Q: What is the target?

A: It is RsmD, a 16S ribosomal RNA guanine methyltransferase from a Bacillota bacterium.

Q: Here is the target sequence: MRIITGTAKGHRLKSLKGQQTRPTADRVKEAVFNVLNPVIAGSHFLDLFAGTGNVGIEALSRGAEYAIFIDENPAACQVIKENLEKTRLLDRAEVYRQDARRAIEILSRRGKQFTLIFVDPPYRQGLVEPVLRLIDQNNLLVQAGWIIVESGANEQLPETVGRLSLFRRATYGDTRISYYQLGGVSPLANQRGEDRRMI

And the starting nanobody, numbered sequentially rather than by an antibody scheme: EVQLAESGGGLVEPGGSLRLSCAASGRTFSIFAMGWGRQAPGKQRELVATIYSGGFTNYVDSVKGRFTISRDNAKNTVYLQMNSLKPEDTAVYYCNAVILDPGFGAHLSWGQGTQVTVSS

Structure prediction before any mutation:
Amino acid sequence: MRIITGTAKGHRLKSLKGQQTRPTADRVKEAVFNVLNPVIAGSHFLDLFAGTGNVGIEALSRGAEYAIFIDENPAACQVIKENLEKTRLLDRAEVYRQDARRAIEILSRRGKQFTLIFVDPPYRQGLVEPVLRLIDQNNLLVQAGWIIVESGANEQLPETVGRLSLFRRATYGDTRISYYQLGGVSPLANQRGEDRRMI
Amino acid sequence: EVQLAESGGGLVEPGGSLRLSCAASGRTFSIFAMGWGRQAPGKQRELVATIYSGGFTNYVDSVKGRFTISRDNAKNTVYLQMNSLKPEDTAVYYCNAVILDPGFGAHLSWGQGTQVTVSS
Repeated sequence: MRIITGTAKGHRLKSLKGQQTRPTADRVKEAVFNVLNPVIAGSHFLDLFAGTGNVGIEALSRGAEYAIFIDENPAACQVIKENLEKTRLLDRAEVYRQDARRAIEILSRRGKQFTLIFVDPPYRQGLVEPVLRLIDQNNLLVQAGWIIVESGANEQLPETVGRLSLFRRATYGDTRISYYQLGGVSPLANQRGEDRRMI
Repeated sequence: EVQLAESGGGLVEPGGSLRLSCAASGRTFSIFAMGWGRQAPGKQRELVATIYSGGFTNYVDSVKGRFTISRDNAKNTVYLQMNSLKPEDTAVYYCNAVILDPGFGAHLSWGQGTQVTVSS
């Protein structure tokens, strides 16, 4: 995997145990960051299932103010730190070895909030909705912030979770990217079934 | 602290146009996003439009294609151009700002509001 744009453009990232980024994964990252481009500079970024740090490091390279990386796998956390060192972005990052749902609670108690949260749990394990609910309940997303969910293309994701509403969705082969935001000070809308706000 | 001052409200006939302005002052470097909300009589306040520091805009479906949010960064001023106005657009319109606080905190600040009335 490689950083596509920004201060670390062109750096190759170390991967886990010989697994390589498939072409669709790099294509998906490029598409996601094209959508995020107008909101990435100065952002407070959370990479909640960080893996190798691919997404969070791209965010930092594109001008995110800082990023927090969460992964429960110690080998993944070590790879994230190595990749942050290689790209000279470690001073704008924190890496925590922790379960994602526990991390949400800990970050909340520490008063941390984010403008962008990336959620990429293992596909088809029913993890997306519980994680979104915890993010909402713990006030981890600032007003007007976005949550970006990567899932399998055929996973059914809710249009709303608490105050979170789906506002954009895109499918890239077997991968779906879903974008959620807070509904504002009051939920938009008259939900009489005629008024769609998600896309 | 950030202060927001709205202007440009008024009475207009259906199909007419109006432009709202919101000037931000104070600690404007901490603004992540600005926008407009509105509150009709007896209803909850709703978001209408948002503009992010990077220029991305977002609208509630009922105003898409009719309203345009824009910003003059040099003046820290946000505008809402409202075209093809309808009676259901009648509300007090509030400017807002999402402000990033030290230590990762954030809050939403609101202006005093400006009345928009659309009536035949």

Where do they meet?

A: At a patch of target loops and strands that includes P38, V39, H44, T115, Q143, A144, W146 and Q181. The structures and binding changes here are all computed predictions, not laboratory measurements.

Q: Should I expect V98H, in the binder's CDR3, to boost binding?

A: No, expect a steep decline. V98 only grazes target Q143 and A144, and the mutant has no reliable pose. There may be too little room for a larger, polar ring. The starting design remains the current lead.

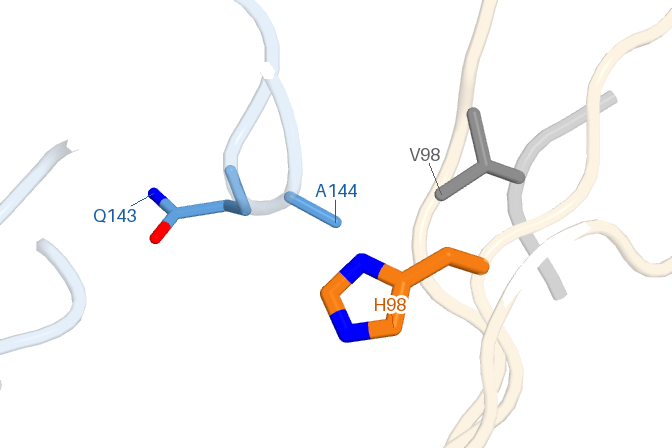
V98H near target Q143 and A144, with the old side chain gray, the new one orange and target residues blue. The close-ups each come from a single predicted structure, whose polar contacts are dashed; the text counts only contacts that most of the models share.

Q: Does F56L, in CDR2, leave binding better or worse?

A: Neither; predicted binding looks about equal, so F56 stays. Leucine rests against target P38 and W146 as phenylalanine does, suggesting that either hydrophobic side chain serves. The pose shifts, and binder F104 leaves target Y66.

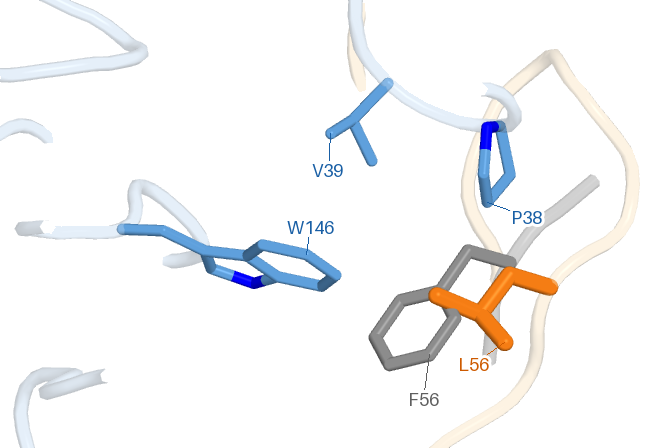
F56L beside target P38, V39 and W146.

Q: Assume F32I is introduced in CDR1. Is binding predicted to drop?

A: Yes, it is predicted to drop sharply. F32 lies against target T115 and A144, whereas the mutant cannot be placed with confidence. A shorter, branched side chain probably cannot stand in for the flat ring.

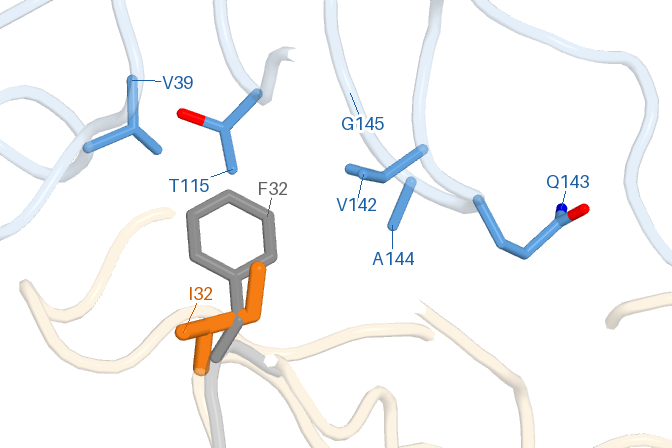
F32I overlaid on the earlier pose, near target V39, T115 and A144.

Q: Describe how the F32Y mutant binds compared with the current lead.

A: It is predicted to bind more tightly and becomes the current lead. Tyrosine keeps target T115, trades A144 for S43 and hydrogen-bonds to the V39 backbone. Its hydroxyl seems to add a polar anchor while preserving the ring. Binder L100 also gains contact with target T115, and binder F104 with target F114.

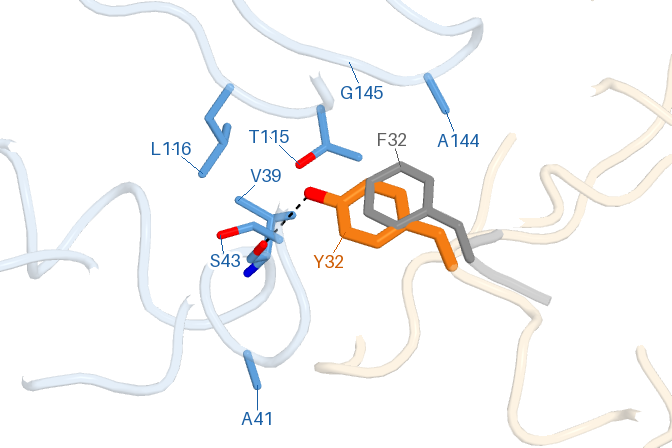
F32Y among target V39, S43, T115 and A144.

Q: Gain, loss or no change from G103R/L108D, both in CDR3?

A: A predicted gain, and both are carried forward. The G103 backbone hydrogen-bonds to target K112, while R103 finds no lasting partner. L108 touches target Q143; D108 keeps that contact, adds V142 and hydrogen-bonds to the Q143 backbone, a role that suits a carboxylate.

The pose shifts, bringing binder A106 onto target H44 and binder W110 onto target Q143. Binder L47 and Y52 stop packing against target V185 and W146 respectively, and binder G54 loses its backbone bond to target P38. Since the mutations arrive together, neither can take the credit alone.

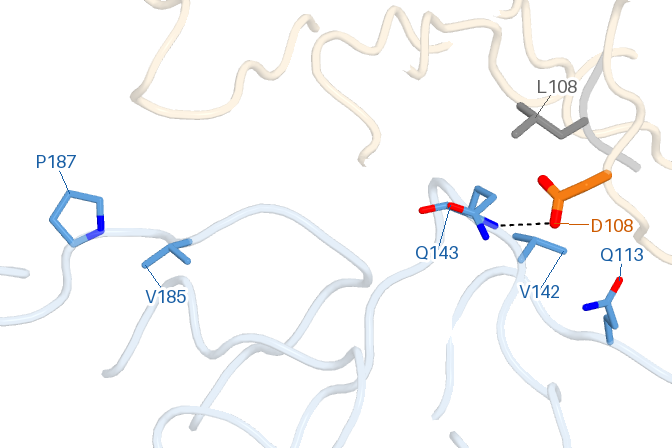
L108D near target Q113, V142 and Q143.

Q: Should I expect A106S, in CDR3, to boost binding?

A: No, expect a large decline. The A106 methyl group sits against target H44, and with serine no dependable pose emerges. A hydroxyl may be costly to bury there.

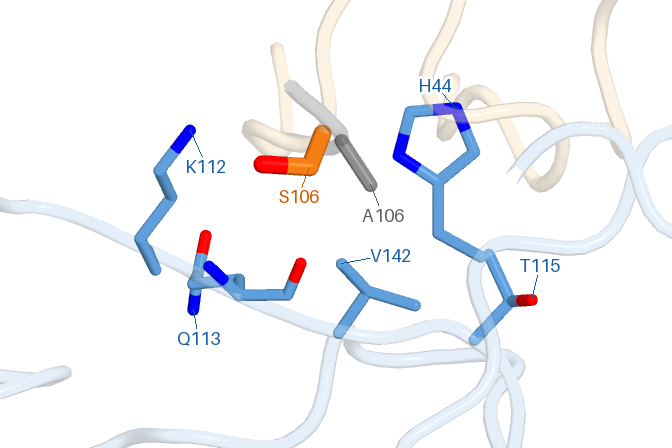
A106S overlaid on the earlier pose, near target H44, Q113 and T115.

Q: Tell me whether A106K makes binding better or worse.

A: Much worse in the prediction, again without a trustworthy pose. Lysine is long and charged. Taken with serine, it suggests that the spot beside target H44 prefers something both small and nonpolar.

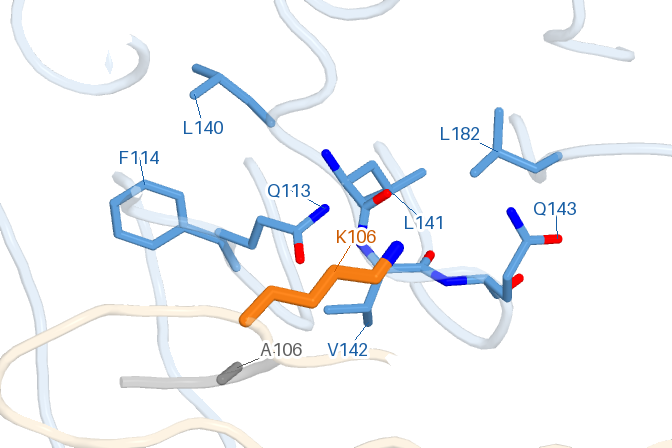
A106K overlaid on the earlier pose, near target Q113, F114 and V142.

Q: Suppose H107Y goes into CDR3. Is binding predicted to drop?

A: No, it is predicted to stay about level, so H107 remains. Either ring only brushes target Q113 and V142, which may explain the tolerance. The pose shifts and binder R45 and W110 reach target V185, with no evident benefit.

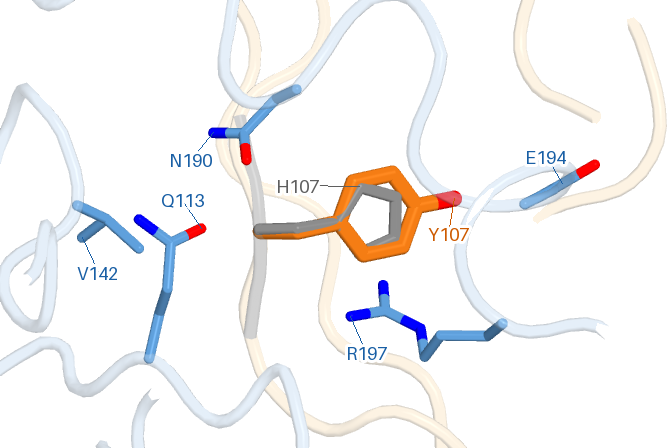
H107Y near target Q113 and V142, with the old binder overlaid on the new pose.

Q: How does the CDR2 mutant Y52R/N58R bind compared with the current lead?

A: Far more weakly, by prediction. Like tyrosine, R52 touches target V39 and A144 and bonds to the A144 backbone, but it lacks the hydrogen bond to target W146. R58 keeps asparagine's bond to target Q181 and adds packing there. In the shifted pose, binder L47 leaves target Q143, while binder R45 and W110 meet target V185. The missing bond or the added charge could be responsible, but neither mutation is isolated.

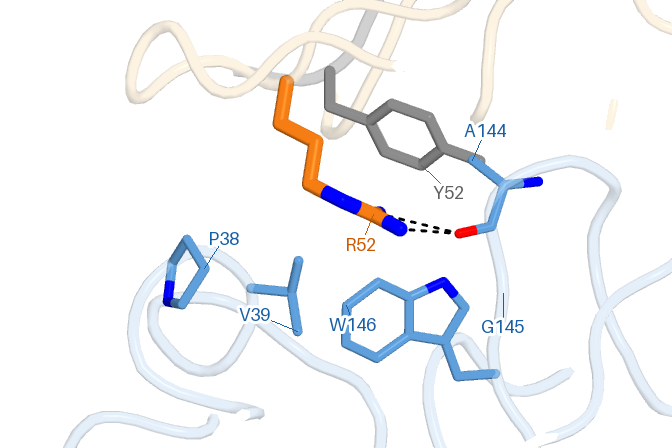
Y52R beside target V39, A144 and W146.

Q: Gain, loss or no change from D108W?

A: A large predicted loss. Tryptophan still touches target V142 and Q143, adds Q113 and N190, and makes hydrogen bonds with the L188 and N190 backbones. Binder R45 and L47 also gain contacts around target V185 as the pose shifts. However, aspartate's bond to the target Q143 backbone disappears, and binder A106 leaves target H44. Those interactions may matter more than the added surface.

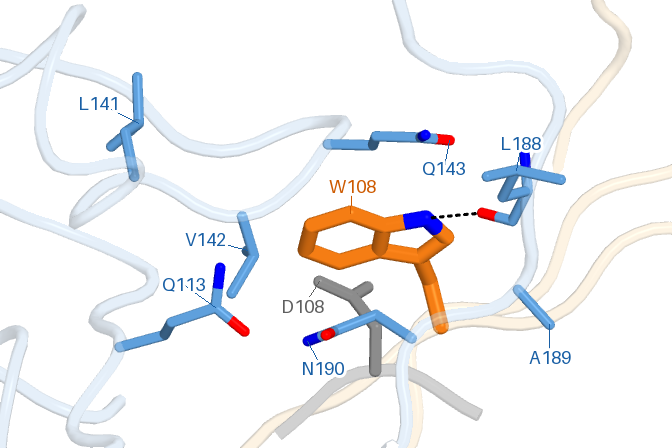
D108W among target V142, Q143, L188 and N190.

Q: Should I expect a boost from N96S, at the base of CDR3?

A: No, expect a decline. N96 hardly reaches target Q143, whereas serine hydrogen-bonds to it. Yet binder A106 again loses target H44, which may outweigh the new bond.

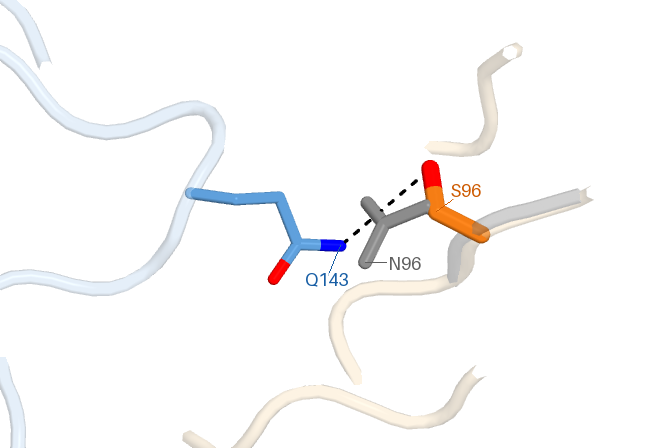
N96S beside target Q143, with the old binder overlaid on the new pose.

Q: Is binding better or worse with D101Y, in CDR3?

A: It is predicted to be far worse. D101 only skims target H44, and the mutant has no reliable placement. So faint a contact does not explain the loss.

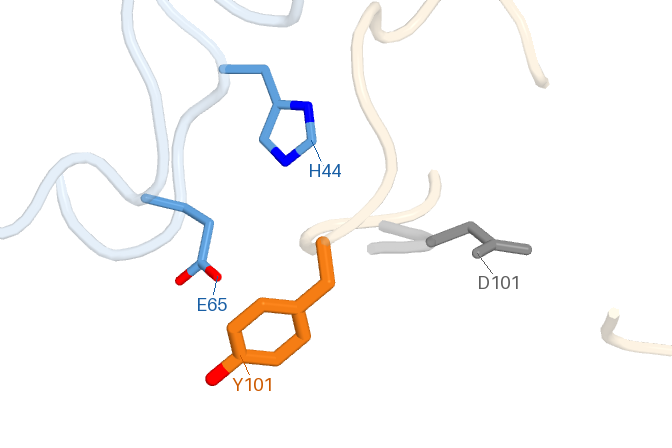
D101Y overlaid on the earlier pose, near target H44 and E65.

Q: Assume Y32T is introduced. Is binding predicted to drop?

A: Yes, a steep drop is predicted. In the current lead, Y32 nestles against target V39, G42, S43 and T115 and bonds to the V39 backbone. Threonine gives no convincing pose. Although it has a hydroxyl, it probably lacks the ring's reach and surface, as isoleucine does.

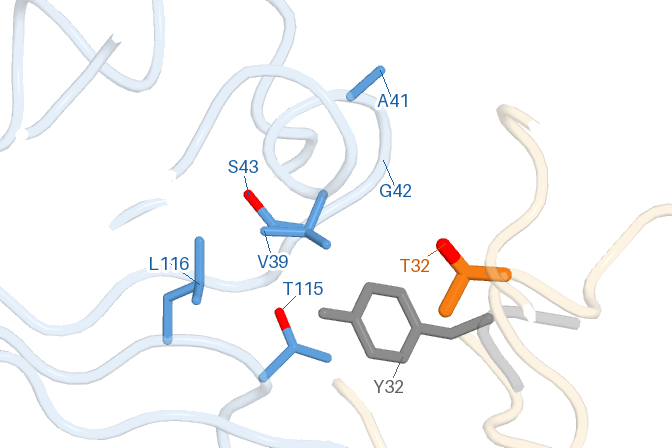
Y32T among target V39, G42, S43 and T115.

Q: Describe how the D101K mutant binds relative to the current lead.

A: It is predicted to bind much more weakly. Aspartate's light touch on target H44 gives way to no stable contact, and the pose shifts. Binder Y32, A106 and W110 lose their packing against target V39, H44 and Q143 respectively. Perhaps aspartate helps hold CDR3 in shape.

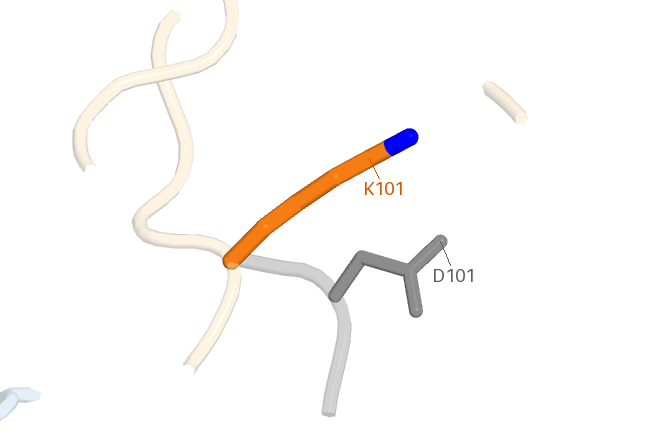
D101K with the old binder overlaid on the new pose and no target residue close enough to draw.

Q: Gain, loss or no change from L100T, in CDR3?

A: A predicted gain, making this the current lead. Leucine touches target G42 and H44, while threonine keeps only H44, and binder P102 now meets target E65. The smaller, more polar side chain may let the loop settle better.

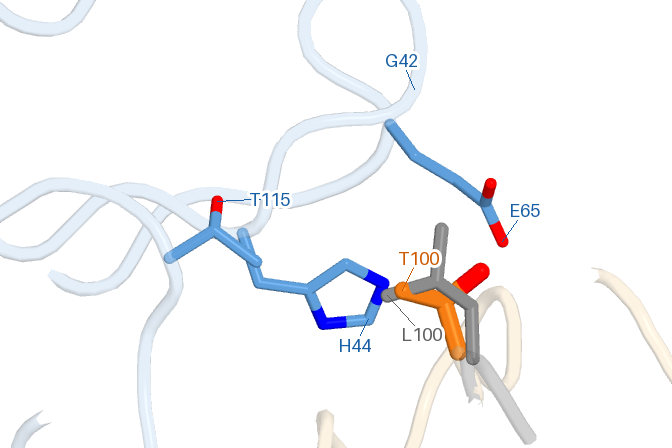
L100T near target G42, H44 and E65.

Q: Should I expect D101V to boost binding?

A: No, expect a severe decline. D101 is just within reach of target H44 and E65, and valine leaves the pose uncertain. With tyrosine and lysine also faring badly, an indirect role for aspartate's charge or shape seems plausible.

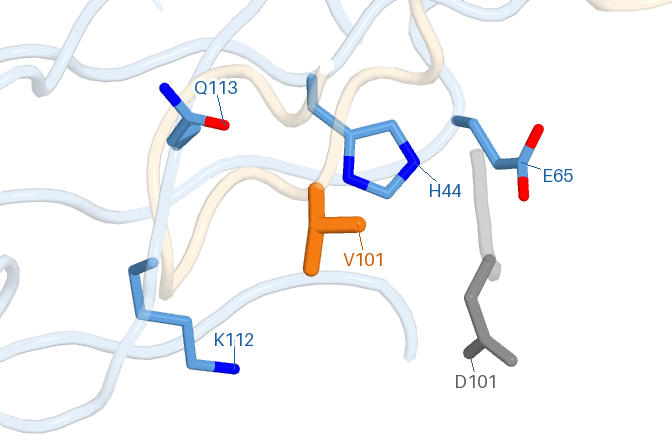
D101V overlaid on the earlier pose, near target H44, E65, K112 and Q113.

Q: Which design is best overall?

A: The one carrying F32Y/L100T/G103R/L108D. It is predicted to bind far better than the start, with a confidently modelled interface.

Its sequence is: EVQLAESGGGLVEPGGSLRLSCAASGRTFSIYAMGWGRQAPGKQRELVATIYSGGFTNYVDSVKGRFTISRDNAKNTVYLQMNSLKPEDTAVYYCNAVITDPRFGAHDSWGQGTQVTVSS

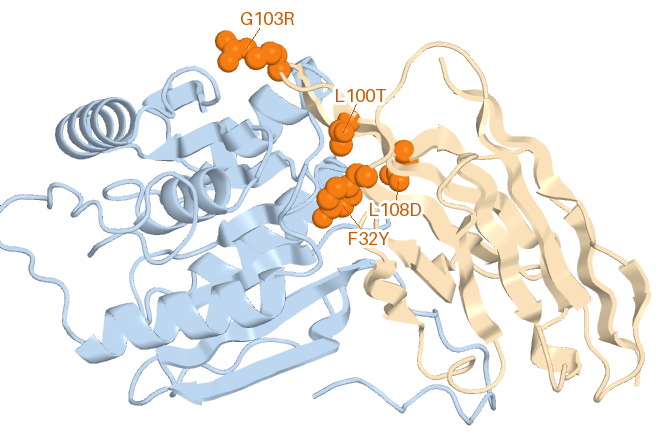
The final complex, with the target pale blue, the binder pale orange and side chains that differ from the start as orange spheres.

Q: What does this target want from a binder?

A: The predictions favor an aromatic ring at binder position 32, preferably tyrosine, which bonds to the target V39 backbone. In CDR2, they favor keeping Y52 and N58, which hydrogen-bond to target A144, W146 and Q181, and a hydrophobic residue at 56, either phenylalanine or leucine.

In CDR3, they favor compact T100 and A106 against target H44, V98 against target V142, and D101 despite its scant contact. Binder D108, introduced alongside R103, supplies a bond to the target Q143 backbone, while binder position 107 accepts histidine or tyrosine.

On the binder, the predictions argue against short branched residues at 32, paired arginines at 52 and 58, serine at 96, histidine at 98, replacing D101, polar or charged residues at 106, and tryptophan at 108. Extra contacts do not appear to make up for pulling CDR3 away from target H44.